Mutating a minibinder against a pentapeptide repeat protein

The surface covered by this binder was mostly a run of loops near the N-terminus of a pentapeptide repeat-containing protein from Alphaproteobacteria. It offered hydrophobic side chains, exposed backbone and a few acidic residues, with two strand leucines off to one side. All structures and binding outcomes here came from prediction, with nothing measured.

Target sequence: MATGGKSGEPAILDGEDLRPIAGLAGAFLTAVSARRACLAGVDLGRAALQGAILEGADLRGASLRKADLRGANLAGANLGQADLREALLGPLTLKGDREKPMRLDRASLRFADLRDTALEGIDLDEADLHGARRDAPVSLAPETPPVDATEPDDSFEVDS

Starting binder, 90 residues: MKKTAKELLKELIDKLENKGEDVTAEELEEAAEAQYEEIGISKPPEYDDSKKGKAAAYIISAKKIMENPDKLSPRIALKLLKAALSFIEQ

A model of the two together, with the target as the first chain:
């Protein structure tokens, strides 16, 4: 059966393995459908992804620096270790006082880097943020490595 | 007379799908410019979920992918061009 235009709503990149593709940085992919696409490790820096449908996509370790994700649907997506620094996040303003919300329900942002992003208007309570880096804290926390990376356990203290 | 974006897209899709030939970023830019001209703009619009605006965006994305192609780049570009054509034909 030829791939006919059924209903006219293409699943353009759904399910695609895009890991080998160079050239997605800066790409203009607004409203593209890429559900469950594999984008792990892909450079999407500065990509225009407003309104993109990335439900269930694998974005582990992807670079999304300065990408525009306003209004994107990332429900269920895996953004573990992704670099989202300076990304534009949050709702997309539409005509007529309407907004398209960014969706992150069930997304994983474990260990993702969210520094230098504006997070207003984003419901992060439904996403897994374990280990994620968020906007820089107040500067009372100098960047010394207080962790003594060897501190396996503060509960026993001691030092090592 | 100038080829329309629709005609250019059909030619580029045929090259990729049926002739096994690559398309160049220049050819893709020509198609994007034709689409811009047909919808009366001079550059990619901000978010525009109209079919004609999405067609322009997808042609530009295909151009971007083909500026530094990988062995899979033509396949992905083909999908974007087919979507753009579908939007124009509506």
């Amino acid at each position: 059966m030829a791939t006919g235009g059924k209903s006219g709503e293409p699943a353009i990149l759904d399910g695609e393995d895009l890991r080998p593709i160079a050239g997605l940085a800066g790409a203009f992919l607004t409203a593209v459908s890429a559900r469950r696409a594999c984008l792990a490790g892909v450079d999407l820096g500065r990509a225009a992804l407003q309104g993109a449908i990335l439900e269930g996509a694998d974005l582990r370790g992807a670079s999304l620096r300065k990408a525009d994700l306003r209004g994107a649907n990332l429900a269920g997506a895996n953004l573990g270790q992704a670099d989202l620094r300076e990304a534009l996040l949050g709702p997309l303003t539409l005509k007529g006082d309407r907004e398209k919300p960014m969706r992150l329900d069930r997304a994983s942002l474990r260990f993702a880097d969210l520094r230098d992003t504006a997070l207003e208007g984003i419901d992060l309570d439904e996403a897994d943020l374990h280990g994620a880096r968020r906007d820089a804290p107040v500067s009372l926390a100098p960047e010394t490595p207080p962790v003594d990376a060897t501190e396996p356990d503060d509960s026993f203290e001691v030092d090592s | 007379m100038k080829k329309t974006a629709k005609e250019l897209l059909k030619e580029l899709i045929d090259k990729l799908e049926n002739k096994g030939e690559d398309v160049t970023a220049e050819e893709l830019e020509e198609a994007a410019e034709a689409q811009y001209e047909e919808i009366g703009i001079s550059k990619p619009p901000e978010y525009d979920d109209s079919k004609k605006g999405k067609a322009a965006a997808y042609i530009i994305s295909a151009k971007k992918i083909m500026e530094n192609p990988d062995k899979l780049s033509p396949r992905i570009a083909l999908k974007l061009l087919k979507a753009a054509l579908s939007f124009i034909e509506q």

The binder's third helix lay along the target's F28 to V32, its fourth covered the region from P10 to I21, and a loop reached toward the target's Q50 and L92. Each mutant was compared with the parent sequence, meaning the best design up to that point. All mutations were in the binder.

1. With P44A and S61M, the modelled interface deteriorated. Alanine still met the target's F28, as proline had. Methionine reached the target's L29 but gave up the serine's hydrogen bond to the F28 backbone, and the binder's I65 and I76 each lost a hydrophobic partner. The longer side chain may have disturbed how the helices sat.

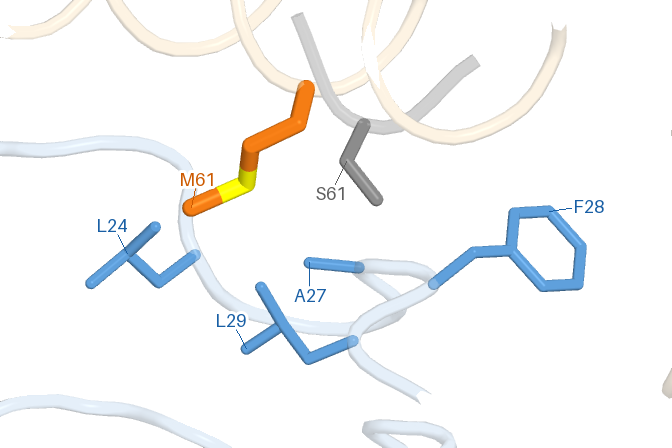
S61M beside the target's L24, A27, F28 and L29, with the old side chain gray, the new one orange and target residues blue. Each close-up shows one of several predicted models, with close polar atoms joined by dashes; the text goes by what most predictions agree on, which may be fewer bonds.

2. Y47F and A83S improved the modelled interface, and this mutant became the parent sequence. Phenylalanine kept the tyrosine's contacts with the target's T30, Q50 and L92, though not L94. S83 traded contact with the target's I12 for P10 and A11 and hydrogen-bonded to the E9 and A11 backbone. The binder's K79 and S86 also gained backbone bonds. Either mutation could have been responsible.

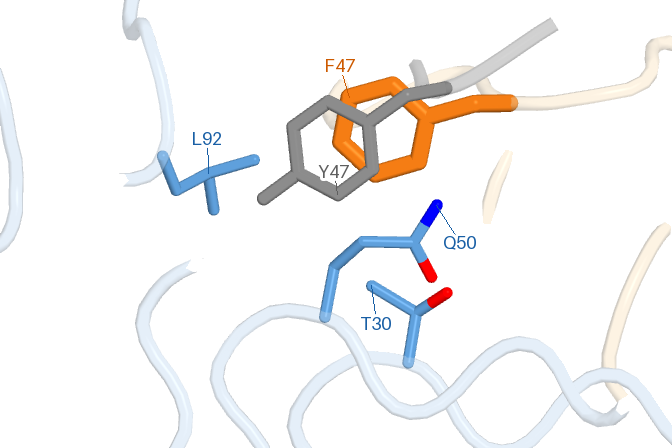
Y47F with the target's T30, Q50 and L92, the old binder laid onto the new pose.

3. The modelled interface deteriorated sharply under F47Y and I76N, and no reliable binding arrangement was predicted. Tyrosine at 47 had been workable in the starting design, so suspicion fell mainly on asparagine. The binder's I76 had nestled among the target's L13, E16, L18 and I21, a largely greasy patch likely to suit an amide poorly.

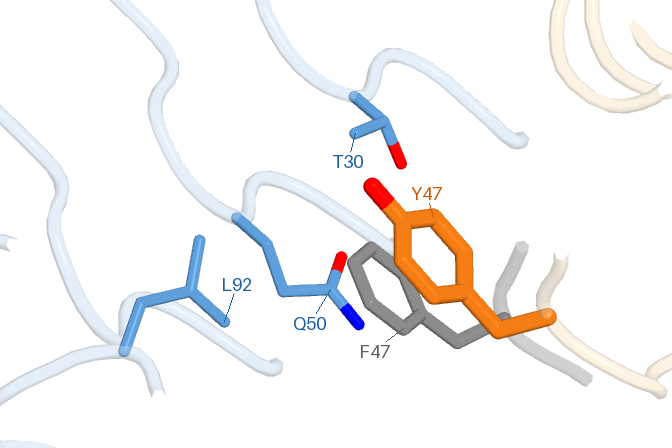
F47Y with the target's T30, Q50 and L92, the mutant laid onto the earlier pose.

4. S61I came with I65V, and the modelled interface deteriorated. I61 touched the target's L24, A27 and L29, but its side chain could not hydrogen-bond to the F28 backbone. The shorter V65 left the target's L24 and only grazed I21. The binder's Y58 also lost its bond to the target's T30, and new contacts elsewhere apparently did not compensate.

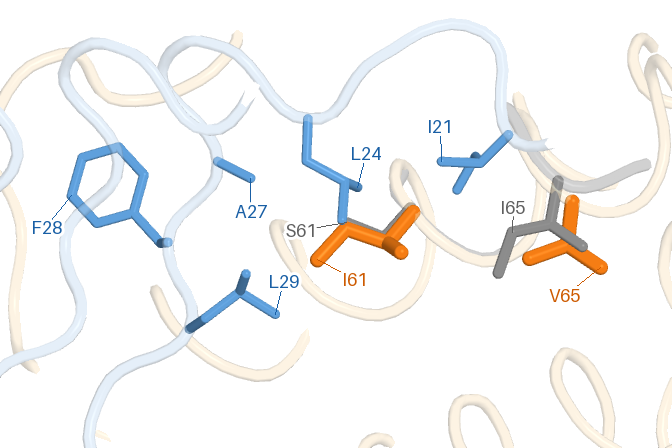
S61I and I65V with the target's I21, L24, A27, F28 and L29, the old binder laid onto the new pose.

5. For Y58W with E89D, the modelled interface deteriorated. The binder's Y58 had lain against the target's P10, A11 and L29 while hydrogen-bonding to the T30 backbone. Tryptophan, bulkier and without a hydroxyl, kept only P10. Neither acid at 89 made steady contact, which pointed to the ring swap as the likelier cause.

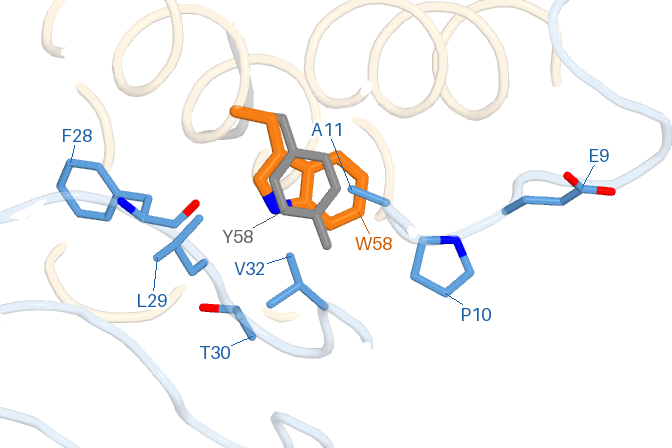
Y58W among the target's P10, A11, L29, T30 and neighbouring residues.

6. Pairing F47I with K64E made the modelled interface deteriorate badly. Isoleucine merely brushed the target's Q50, D68, R70 and L92, where the ring had sat firmly. The binder's K64 had rested against the target's G26 and A27 and bonded to the A25 backbone. Glutamate, unable to donate to a backbone carbonyl, kept only faint contacts.

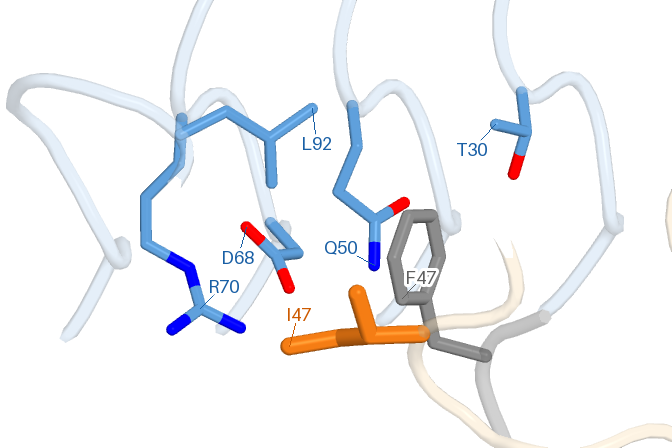
F47I near the target's T30, Q50, D68, R70 and L92.

7. After P44V and R75K, the modelled interface improved, and both were carried forward. In the parent sequence, P44 had no steady contact, whereas valine settled against the target's F28. Lysine preserved the arginine's salt bridge to the target's E16 and added close packing with it. Both were plausible gains, but neither was tested alone.

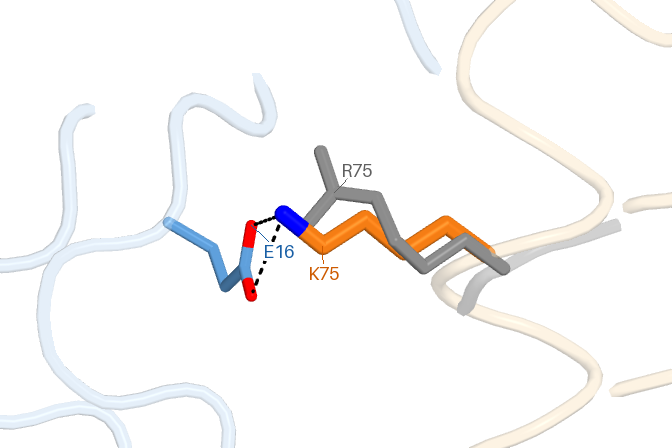
R75K beside the target's E16.

8. A57V and Y58F caused a severe deterioration of the modelled interface, leaving no trustworthy pose. The binder's A57 had sat against the target's F28, where a branched side chain might not fit. Phenylalanine at 58 kept the ring but removed the hydroxyl that presumably bonded to the target's T30 backbone. Crowding, the missing bond or both could have been to blame.

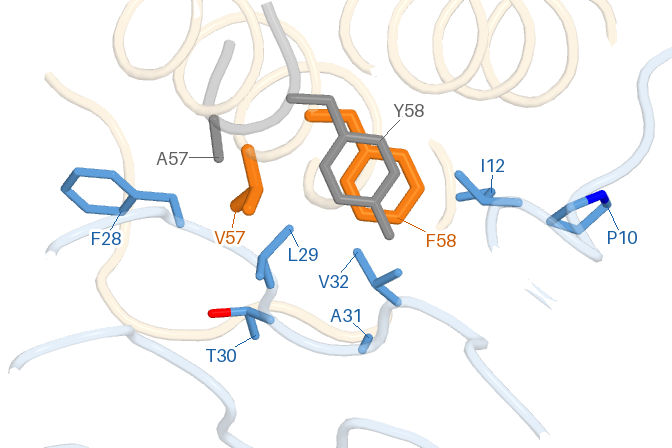
Y58F and A57V near the target's P10, F28, L29, T30 and V32.

9. The mutant carrying I60V and S86D showed a steep deterioration in the modelled interface. Valine still touched the target's F28, but aspartate lost the serine's hydrogen bond to the target's E9 backbone and found no steady replacement. The binder shifted, and its Y58 left the target's P10 and A11. An acid so near E9 may have been repelled.

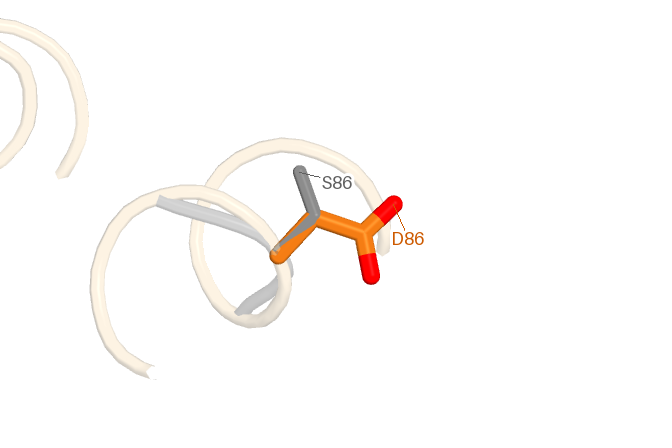
S86D, with the old binder laid onto the new pose and no target residue close enough to draw.

10. With Y58M and K64V, the modelled interface deteriorated greatly, and the binder could not be placed with confidence. Methionine lacked the ring and hydroxyl with which Y58 had engaged the target's P10, A11, L29, T30 and V32. Valine replaced a long lysine that had lain along the target's G26 and A27. Two footholds of the third helix were probably weakened at once.

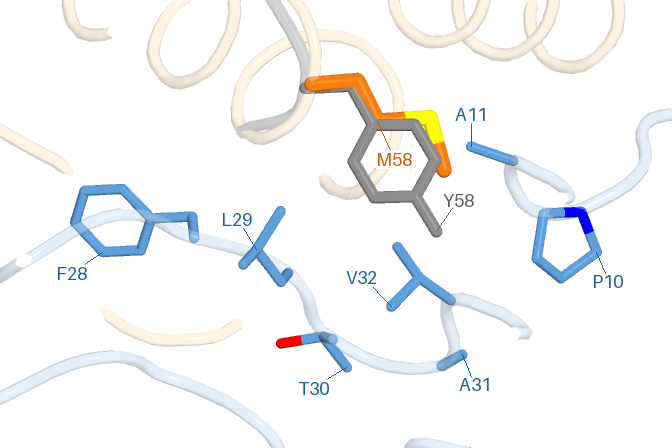
Y58M near the target's P10, A11, L29, T30 and V32, the mutant laid onto the earlier pose.

11. A large deterioration of the modelled interface followed P45M and F47I. Proline had only skimmed the target's F28, and methionine held no steady contact. I47 moved from the target's T30, Q50 and L92 to F28, which the binder's V44 no longer touched. As in mutant 6, isoleucine seemed a poor substitute for a flat ring.

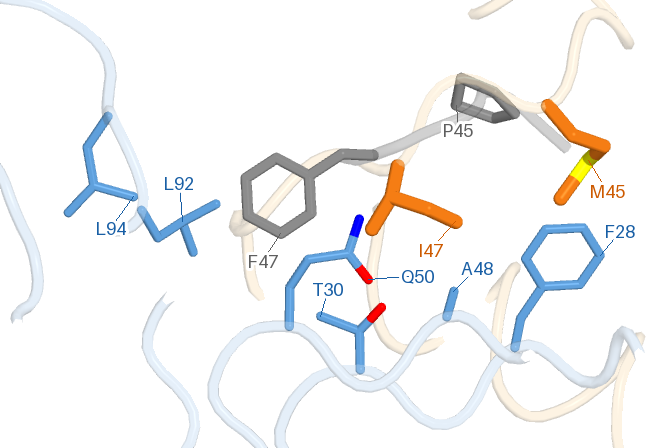
F47I and P45M with the target's F28, T30, Q50, L92 and L94.

12. A57D plus K79H left the modelled interface heavily deteriorated, with no dependable pose. Aspartate put a charge where alanine had met the target's hydrophobic F28. The binder's K79 had bonded to the target's I12 backbone, touched L13 and formed a salt bridge with E16. Histidine, shorter and mostly neutral, was unlikely to manage all three.

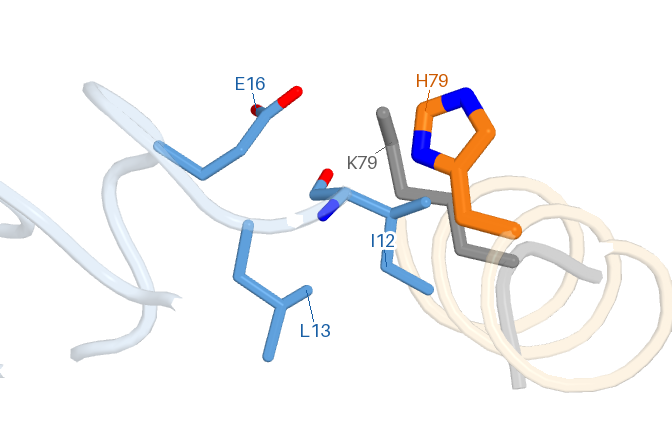
K79H beside the target's I12, L13 and E16.

13. Under S61G and F87R, the modelled interface deteriorated markedly. Glycine lost the hydrogen bond to the target's F28 backbone and may have loosened the helix. The binder's F87 had covered the target's G8, E9 and P10. Arginine kept P10 and formed a salt bridge with E9, but the pose shifted and the binder's Y58 lost the target's A11 and L29. The new charge pair was evidently not enough.

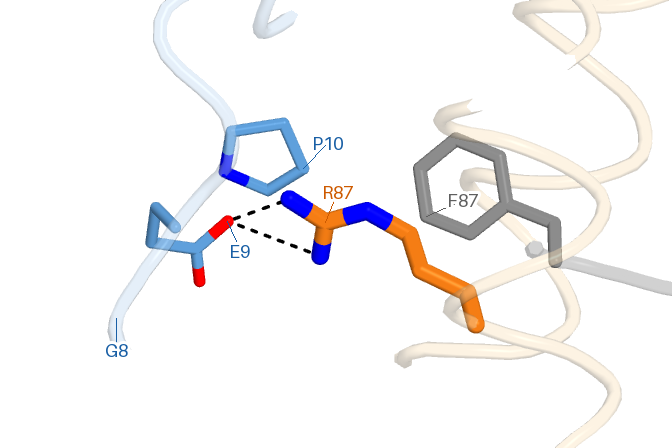
F87R with the target's G8, E9 and P10.

14. The modelled interface improved with A57G and S83A, giving a new parent sequence. Glycine only grazed the target's F28. Alanine at 83 kept contact with the target's P10 and A11 without the serine's two hydrogen bonds, so those appeared dispensable. The binder's K54 gained contact with the target's T30. Extra room beside F28 may have helped, but the contacts did not clearly explain the gain.

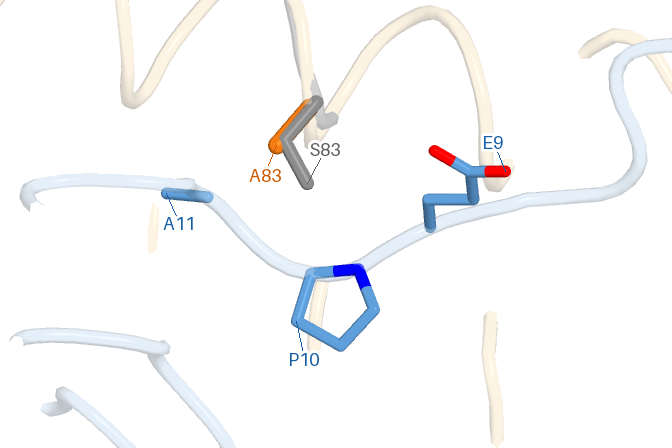
S83A with the target's E9, P10 and A11.

15. F87L and Q90N made the modelled interface deteriorate substantially. Leucine retained only the target's G8 out of the ring's three partners, and the shorter asparagine hardly reached the target's S7, which glutamine had touched. The binder's I60 also lost the target's F28. A broad ring probably covered the glycine and proline of this loop better than leucine could.

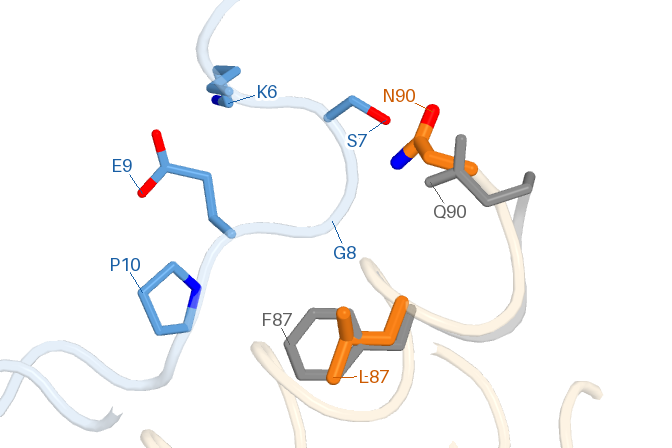
F87L and Q90N along the target's K6 to P10.

16. With D48Q and L72E, the modelled interface was essentially unchanged, and the parent sequence stayed. Q48 brushed the target's T30, where aspartate had made no steady contact. L72 had only skirted the target's D17, P20 and I21, and glutamate still grazed I21. Both positions seemed peripheral.

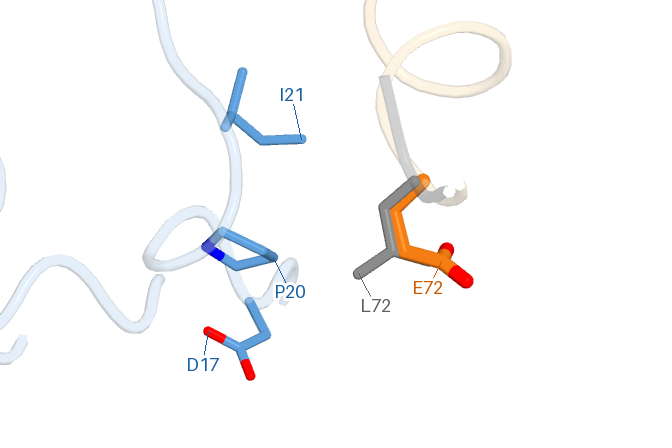
L72E near the target's D17, P20 and I21.

17. Combining S86D and F87L, the next mutant saw its modelled interface deteriorate sharply. Neither new residue held the target steadily, so the hydrogen bond to the target's E9 backbone and the cover over G8 to P10 were both gone. The binder's Y58 also lost the target's A11 and L29, suggesting that this end of the fourth helix helped seat the third.

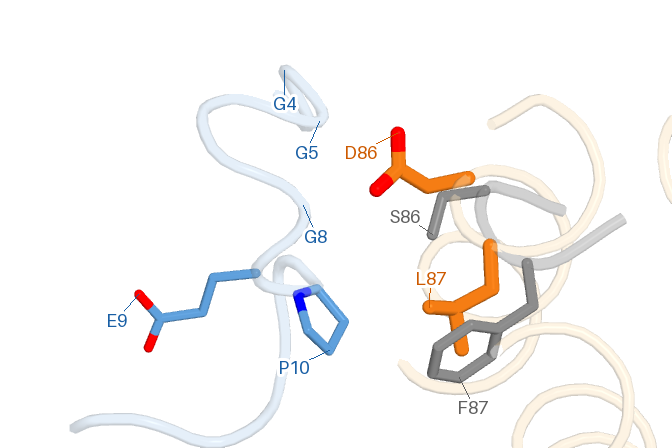
F87L and S86D near the target's G4, G5, G8, E9 and P10.

18. K54F and S86E brought a deterioration of the modelled interface. Phenylalanine kept the lysine's contact with the target's T30 and added F28, but the binder's I60 lost F28 and its Y58 lost the target's L29. Glutamate made only glancing contact with the target's G8 and E9. Like aspartate, it gave up the serine's backbone bond, a plausible part of the cost.

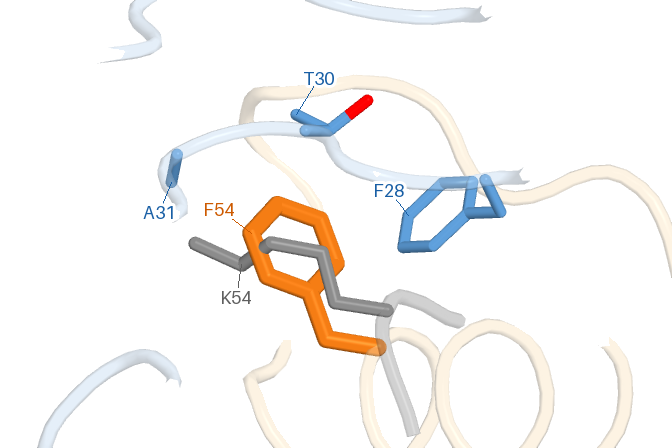
K54F with the target's F28, T30 and A31.

The best design was mutant 14, whose modelled interface was confidently predicted and greatly improved over the start. It carried P44V, Y47F, A57G and R75K, with position 83 back at alanine.

Final binder: MKKTAKELLKELIDKLENKGEDVTAEELEEAAEAQYEEIGISKVPEFDDSKKGKAAGYIISAKKIMENPDKLSPKIALKLLKAALSFIEQ

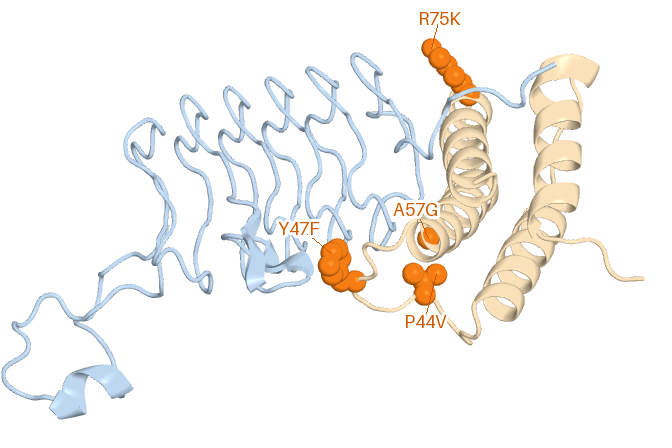
The whole final complex, with the target pale blue, the binder pale orange and side chains that differ from the start as orange spheres.

What did this target want? Mutations came in pairs, so each preference is an inference. The predictions favored aromatic rings at three binder positions: phenylalanine at 47 against the target's T30, Q50 and L92, tyrosine at 58 bridging P10 and L29 and bonding to the T30 backbone, and phenylalanine at 87 over G8 to P10. Around the target's F28, they favored hydrophobic V44 and I60 and a very small residue at 57. The binder's I65 and I76 covered the greasy patch around the target's I21, while a small residue at 83 fitted against P10 and A11.

Among polar groups, the predictions favored the binder's S61, K64 and S86 for bonds to exposed backbone, and K75 and K79 for salt bridges with the target's E16. They argued against acids at 64 or 86, bulk or charge at 57, an amide at 76, and replacing the three rings with non-aromatic side chains. Trading a backbone hydrogen bond for extra hydrophobic contact at 61 was also disfavored.